The target was a Nudix hydrolase domain-containing protein from the Parcubacteria group. Its site was a largely hydrophobic face of β-sheet, bordered by helices and by loops carrying aromatic and basic side chains.

Target sequence: MKNHNSMHKPAREFYQISLKMILKDSSGKILLMKAQEKDYYGGYYDLPGGRINVGEFTVPLTDILRREVREEIGDIQYELNPRPVAVARHMIPAHISSLKRDVPNLYLLYEAKYTGGEIKVSKEHTGYGWFDPQKEDVSKLLKSGNLEGLKMYLGGRMN

Starting 89-residue minibinder: DDDDDDDSVLVITVGNKLYFYSAKTGELLMVFEMELLPGVQIGEVFPFADGNNILVVVLYHDLDKQTEFAALYEFELDDDDNVVFIDFN

Here is the predicted structure of the unmutated complex.
Amino acid sequence: MKNHNSMHKPAREFYQISLKMILKDSSGKILLMKAQEKDYYGGYYDLPGGRINVGEFTVPLTDILRREVREEIGDIQYELNPRPVAVARHMIPAHISSLKRDVPNLYLLYEAKYTGGEIKVSKEHTGYGWFDPQKEDVSKLLKSGNLEGLKMYLGGRMN
Amino acid sequence: DDDDDDDSVLVITVGNKLYFYSAKTGELLMVFEMELLPGVQIGEVFPFADGNNILVVVLYHDLDKQTEFAALYEFELDDDDNVVFIDFN
């Protein structure tokens, strides 16, 4: 495709949305939750957050993200940047998808500063930790859209 | 090379169109028309910088199903300060 300006394009891909939080402490470490071994992310960590529920059609995305975070790690205090800071993609293959087709997912990553409260990880995860992304090889901690999105965030402060 | 890093691009949404402006000069660089599907309304639009690429996430509201989904448009700021559409994912 050579003509890039004002050109009509063929069929488009549309994504379902996952909302994720890069929750940072005062030293710049990022909160990650340990996935259960039997889960898709088994052996890796996960970012707090999740998908939009049925019935949340008119709910602002940041309110949805706050609900997910409360459910997963408890009533903590943080300052949320309301504009997402990174985006990532992940295709769930048809043989894994409950829909029996490839399911494209788009991750929107938000930044937040942890200011207090006790982290209480839900039963969906086995634990949590604070990781320094400047000292850790994040590719050993995360995979799929979590990894792609975090890498964009860590590198996006410069071109 | 000689260009200043304040060559960022401002993206403004009006209806189903994206307007790309030079943040430095205010010059309009490109207008792109997003696809409108029957029964679907454009909600929020989030631009991101990724090197020389401009990524634009568009949230759509499916009015019939009362749900949201997203599309990703990719653009490039080339060496001549043109914004060029490169991909849709």

All structures and effects on binding were computed rather than measured, and may be mistaken. Each variant was compared with its parent, the best design up to that point.

## Variant 1: Phe48 and Phe69

Binder Phe48 to Ile was combined with Phe69 to Leu. Phe48 had covered a target patch comprising Pro84, Val85, Ala86, Val87, Leu108 and Met152, while Phe69 lay against target Phe14. The pair was predicted to be deleterious. No reliable complex emerged, and the loss of either aromatic ring could have been responsible.

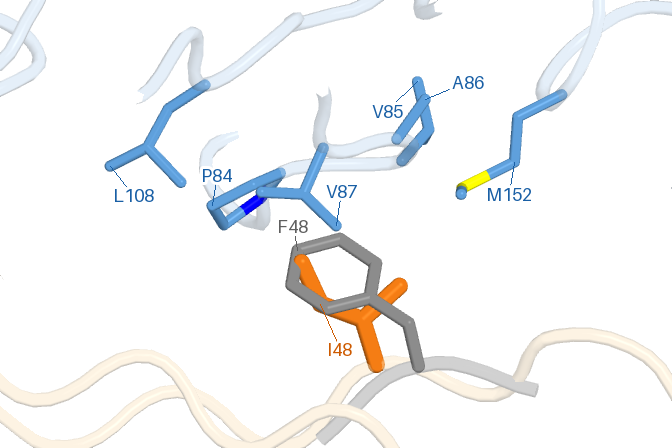
Phe48 to Ile near target Pro84, Val87 and Met152, with the old side chain gray, the new one orange and target residues blue. The close-ups each come from a single predicted structure, whose polar contacts are dashed; only those that persist from model to model count as bonds in the text.

## Variant 2: Ala70

Ala70 to Gly altered a binder strand residue that touched target Ile17 and shared a backbone hydrogen bond with target Tyr15. The replacement was predicted to strengthen binding and was carried forward. Glycine kept the hydrogen bond but lost the Ile17 contact. Removing the methyl group may have let the two strands pair more comfortably.

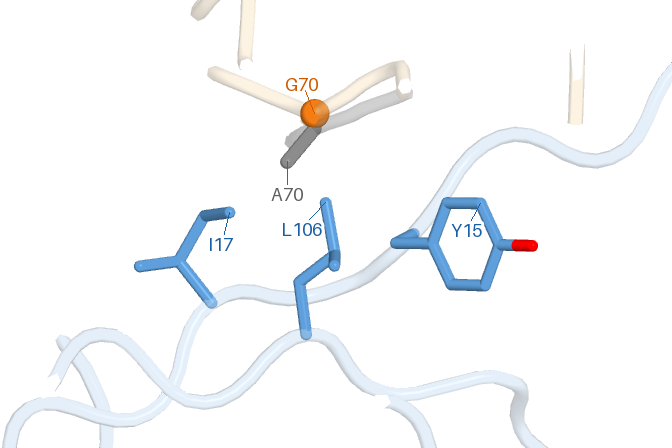
Ala70 to Gly beside target Tyr15, Ile17 and Leu106.

## Variant 3: Asp3

Asp3 to Gln lay in the binder's acidic first helix, where the aspartate had no lasting target contact. It was predicted to be neutral and was not kept. Glutamine only grazed target Arg157. Elsewhere, binder Glu44 met target Leu61 and binder Asn89 hydrogen-bonded to target Arg89, without evident benefit.

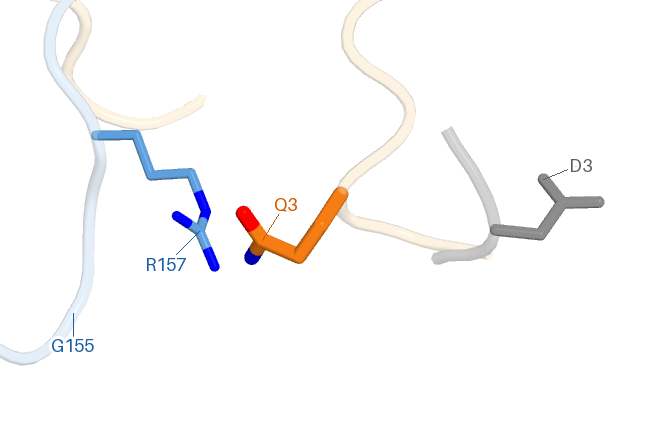
Asp3 to Gln near target Gly155 and Arg157, with the old binder superimposed on the new pose.

## Variant 4: Val57

Binder Val57, which rested on target Val87 and Leu108, was changed to Glu. This variant was expected to be a much weaker binder. It could not be placed confidently on the target, probably because burying a carboxylate among hydrophobic side chains is costly.

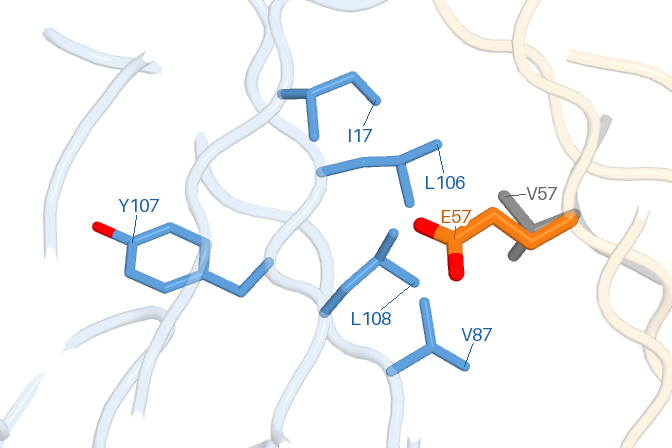
Val57 to Glu, overlaid on the parent's pose, near target Val87, Leu106 and Leu108.

## Variant 5: Glu35

Glu35 to Asp shortened a binder loop residue that only brushed target Arg12 in the parent. Predicted binding was essentially unchanged, and the parent was retained. Aspartate made no persistent contact, suggesting that the marginal interaction had contributed little.

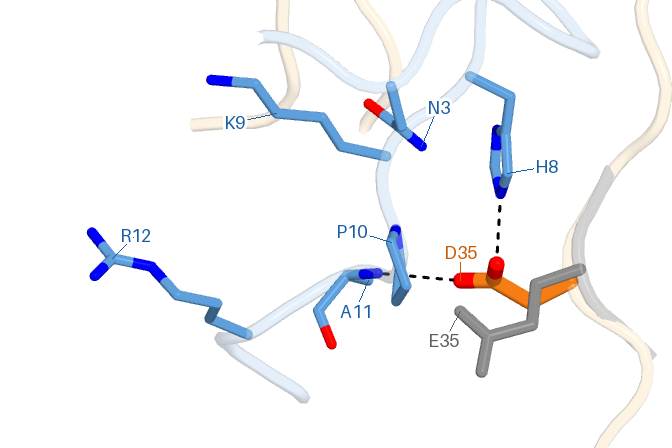
Glu35 to Asp near target Lys9, Pro10 and Arg12.

## Variant 6: Leu72

Leu72 to Arg replaced a binder side chain lying against target Arg89. The effect was predicted to be neutral, so leucine stayed. The new arginine contacted target Arg89 and Leu106, bringing two positive charges together, and binder Glu74 lost its salt bridge to Arg89. Added packing may have offset the poorer electrostatics.

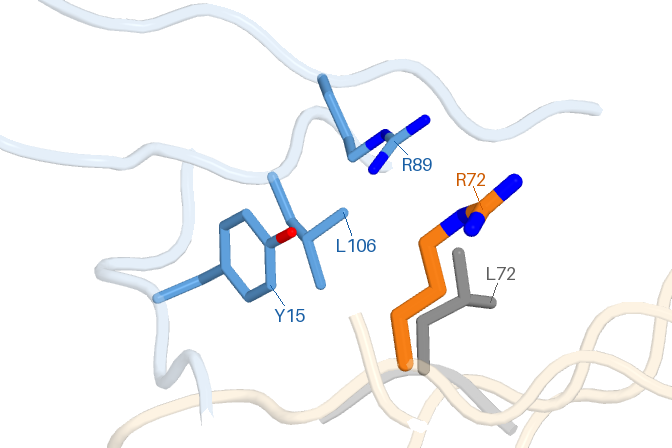
Leu72 to Arg beside target Tyr15, Arg89 and Leu106.

## Variant 7: Leu72

Leu72 to Ile changed the shape of the same binder contact with target Arg89. It was predicted to weaken binding. Although isoleucine reached both target Arg89 and Leu106, binder Val57 lost contact with target Leu108, and binder Ala71 and Phe88 with target Phe14. Branching nearer the backbone may have shifted how the binder sat.

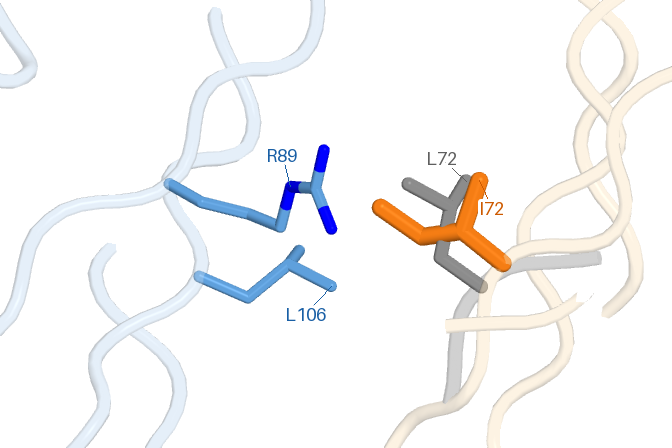
Leu72 to Ile against target Arg89 and Leu106.

## Variant 8: Ala49

Ala49 to Ser added a hydroxyl to a binder residue in glancing contact with target Met152. The replacement was predicted to be neutral and was set aside. Serine touched Met152 just as lightly, consistent with a peripheral position.

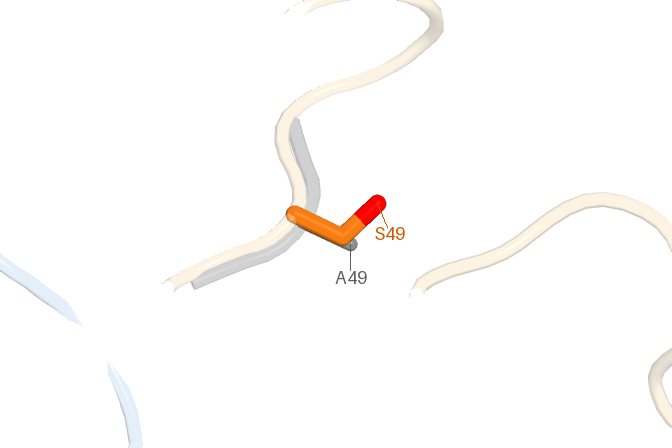
Ala49 to Ser, with no target residue close enough to be drawn.

## Variant 9: Phe48 and Gly70

Phe48 to Met was paired with Gly70 to Val. In the parent, Phe48 covered the target patch around Val87, and Gly70 hydrogen-bonded to the backbone of target Tyr15. Together the replacements were predicted to be strongly deleterious, and no dependable binding geometry was found. Methionine may have covered the patch poorly, or valine may have crowded the strand pairing, but the effects were not separated.

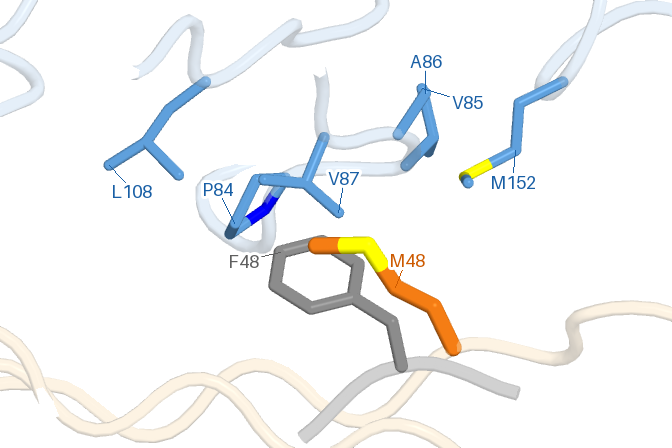
Phe48 to Met near target Pro84, Val87, Leu108 and Met152.

## Variant 10: Phe48 and Ala49

Phe48 to Tyr and Ala49 to Glu altered neighboring binder residues, one seated on the hydrophobic patch and the other skimming target Met152. A far weaker binder was expected. The modelled complex was too uncertain to assign contacts. Either the hydroxyl or the charge could have been unfavorable beside this nonpolar surface.

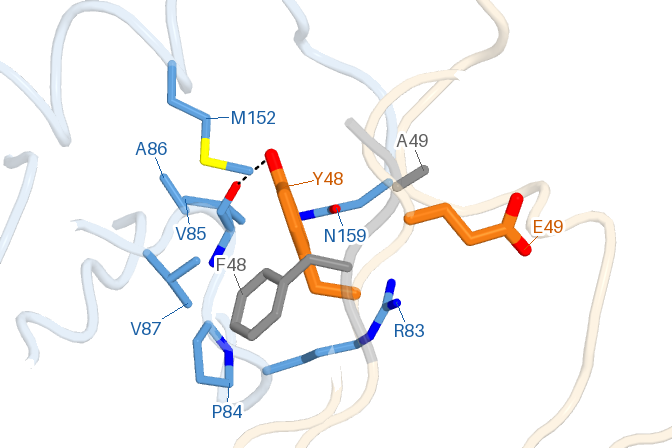
Phe48 to Tyr and Ala49 to Glu near target Pro84, Val87 and Met152.

## Variant 11: Phe48 and Leu55

Phe48 to Val accompanied Leu55 to Met. Binder Leu55 had lightly touched target Val87 and Met152, both part of the patch beneath Phe48. The combination was predicted to weaken binding greatly and gave no trustworthy pose. Valine was plausibly too small to span the patch, although methionine may also have contributed.

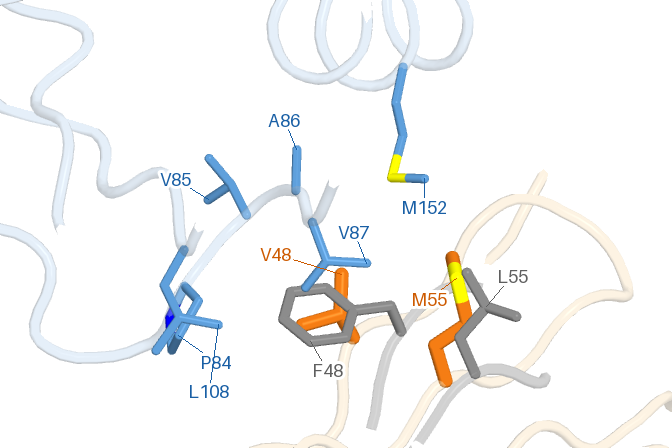
Phe48 to Val and Leu55 to Met near target Val87, Leu108 and Met152.

## Variant 12: Val57

Val57 to Leu enlarged the binder side chain facing target Val87 and Leu108. It was predicted to be highly deleterious, with no well-defined complex. Since both leucine and glutamate fared badly, the position probably required valine's compact, strand-favoring shape, and hydrophobicity alone was insufficient.

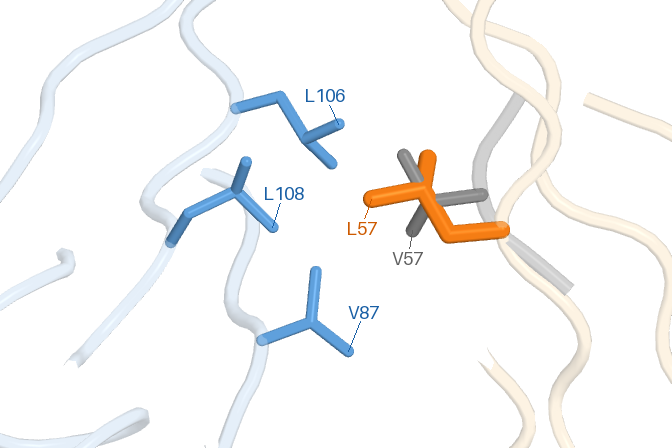
Val57 to Leu beside target Val87, Leu106 and Leu108.

## Variant 13: Leu63

Leu63 to Tyr changed a binder loop residue that scarcely reached target Phe57. The variant was expected to be a stronger binder and became the parent, retaining Gly70. Tyrosine lay against target Phe57 and Thr58. Its broader ring probably covered this loop better, outweighing the loss of the salt bridge between binder Glu74 and target Arg89.

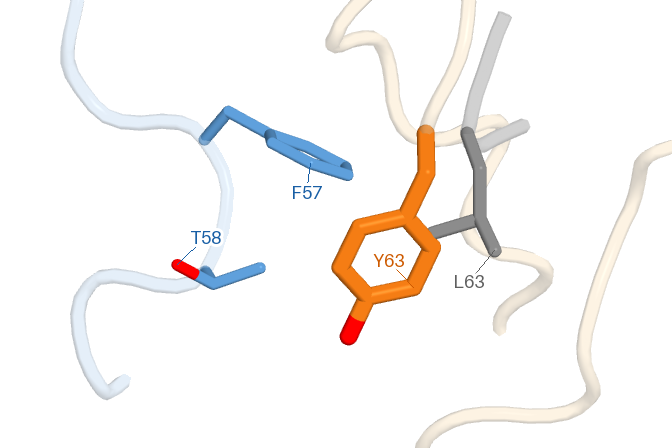
Leu63 to Tyr beside target Phe57 and Thr58.

## Variant 14: Leu55

Binder Leu55, in slight contact with target Val87 and Met152, was changed to Tyr. This was predicted to weaken binding sharply. No convincing pose remained, possibly because the bulky ring could not fit near binder Phe48 and Val57.

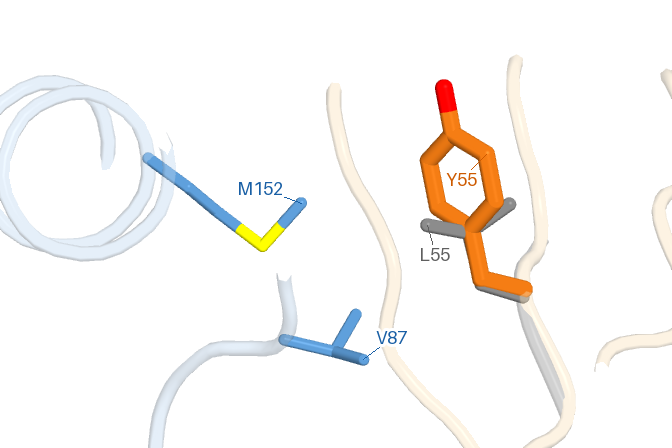
Leu55 to Tyr near target Val87 and Met152.

## Variant 15: Glu35 and Glu68

Glu35 to Asp was combined with Glu68 to Leu. In this parent, Glu35 formed a salt bridge with target Arg12, while Glu68 touched target Phe57 and hydrogen-bonded to the backbone of target Thr58. The pair was predicted to be beneficial, and both replacements were kept.

Asp35 preserved the salt bridge and also nestled against Arg12. Leu68 gave up the hydrogen bond and contacted target Ile52 as well as Phe57. Elsewhere, binder Tyr73 met target Arg12, and binder Glu74 regained its bridge to target Arg89. The earlier neutrality of Asp35 pointed toward leucine's hydrophobic packing as the cause, but Leu68 was never examined alone.

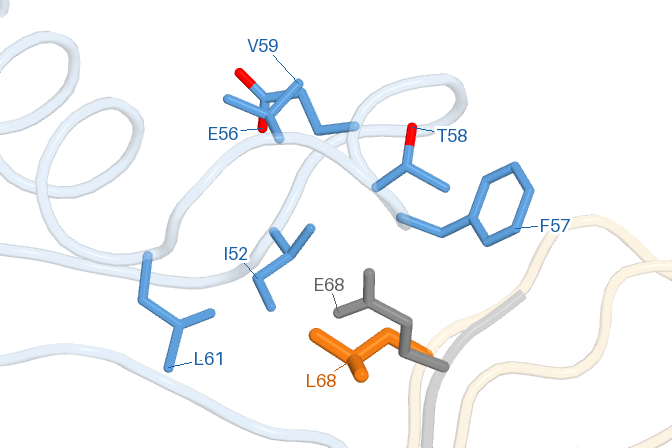
Glu68 to Leu near target Ile52, Phe57 and Thr58.

## Variant 16: Gln66

Gln66 to Glu placed a charge on a binder residue resting against target Phe57. It was predicted to be neutral, and glutamine was retained. The similarly shaped glutamate made the same contact, suggesting that charge mattered little there.

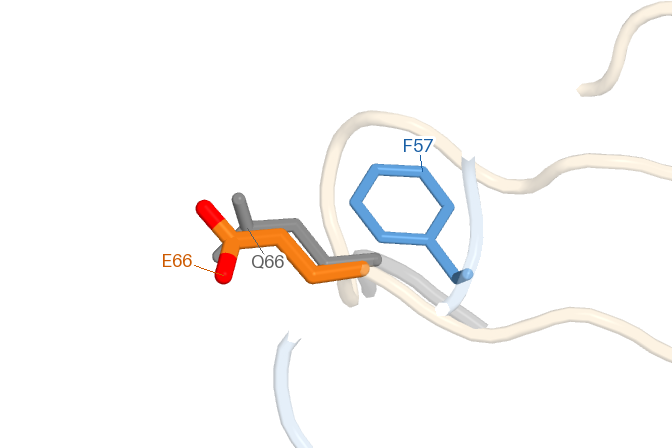
Gln66 to Glu beside target Phe57.

## The best design and the target's preferences

The best design was variant 15, carrying Glu35 to Asp, Leu63 to Tyr, Glu68 to Leu and Ala70 to Gly. It was expected to be a much stronger binder than the starting design, and its interface was modelled with confidence.

Final sequence: DDDDDDDSVLVITVGNKLYFYSAKTGELLMVFEMDLLPGVQIGEVFPFADGNNILVVVLYHDYDKQTLFGALYEFELDDDDNVVFIDFN

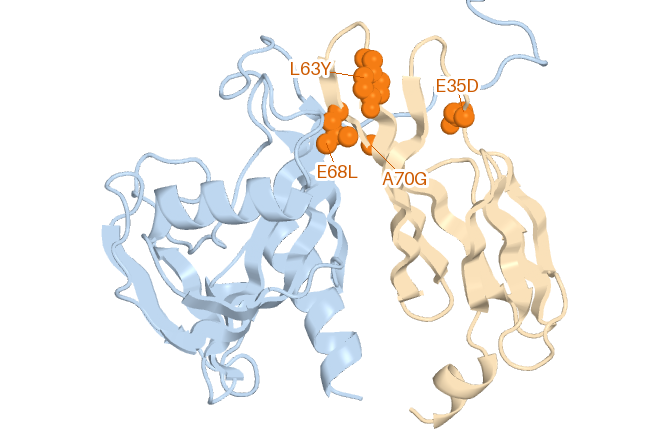
The final complex, with the target pale blue, the binder pale orange and side chains that differ from the start as orange spheres.

The predictions favored a hydrophobic center of binder Phe46, Phe48, Leu55, Val57 and Leu59 over the target's sheet, with compact valine at 57 and moderately sized leucine at 55. Every variant lacking Phe48 was predicted to be weaker, although each carried a second replacement. Glycine was preferred at 70, where the binder backbone paired with target Tyr15.

Around this center, the favored design placed aromatic Tyr63 and aliphatic Leu68 against target Phe57, and Tyr60 and Phe69 against target Phe14. Acidic binder residues 35, 74 and 87 paired with target Arg12, Arg89 and Lys9, respectively, although the first two contacts appeared dispensable. The predictions argued against charge or extra length at binder position 57, a bulky ring at 55 and isoleucine at 72.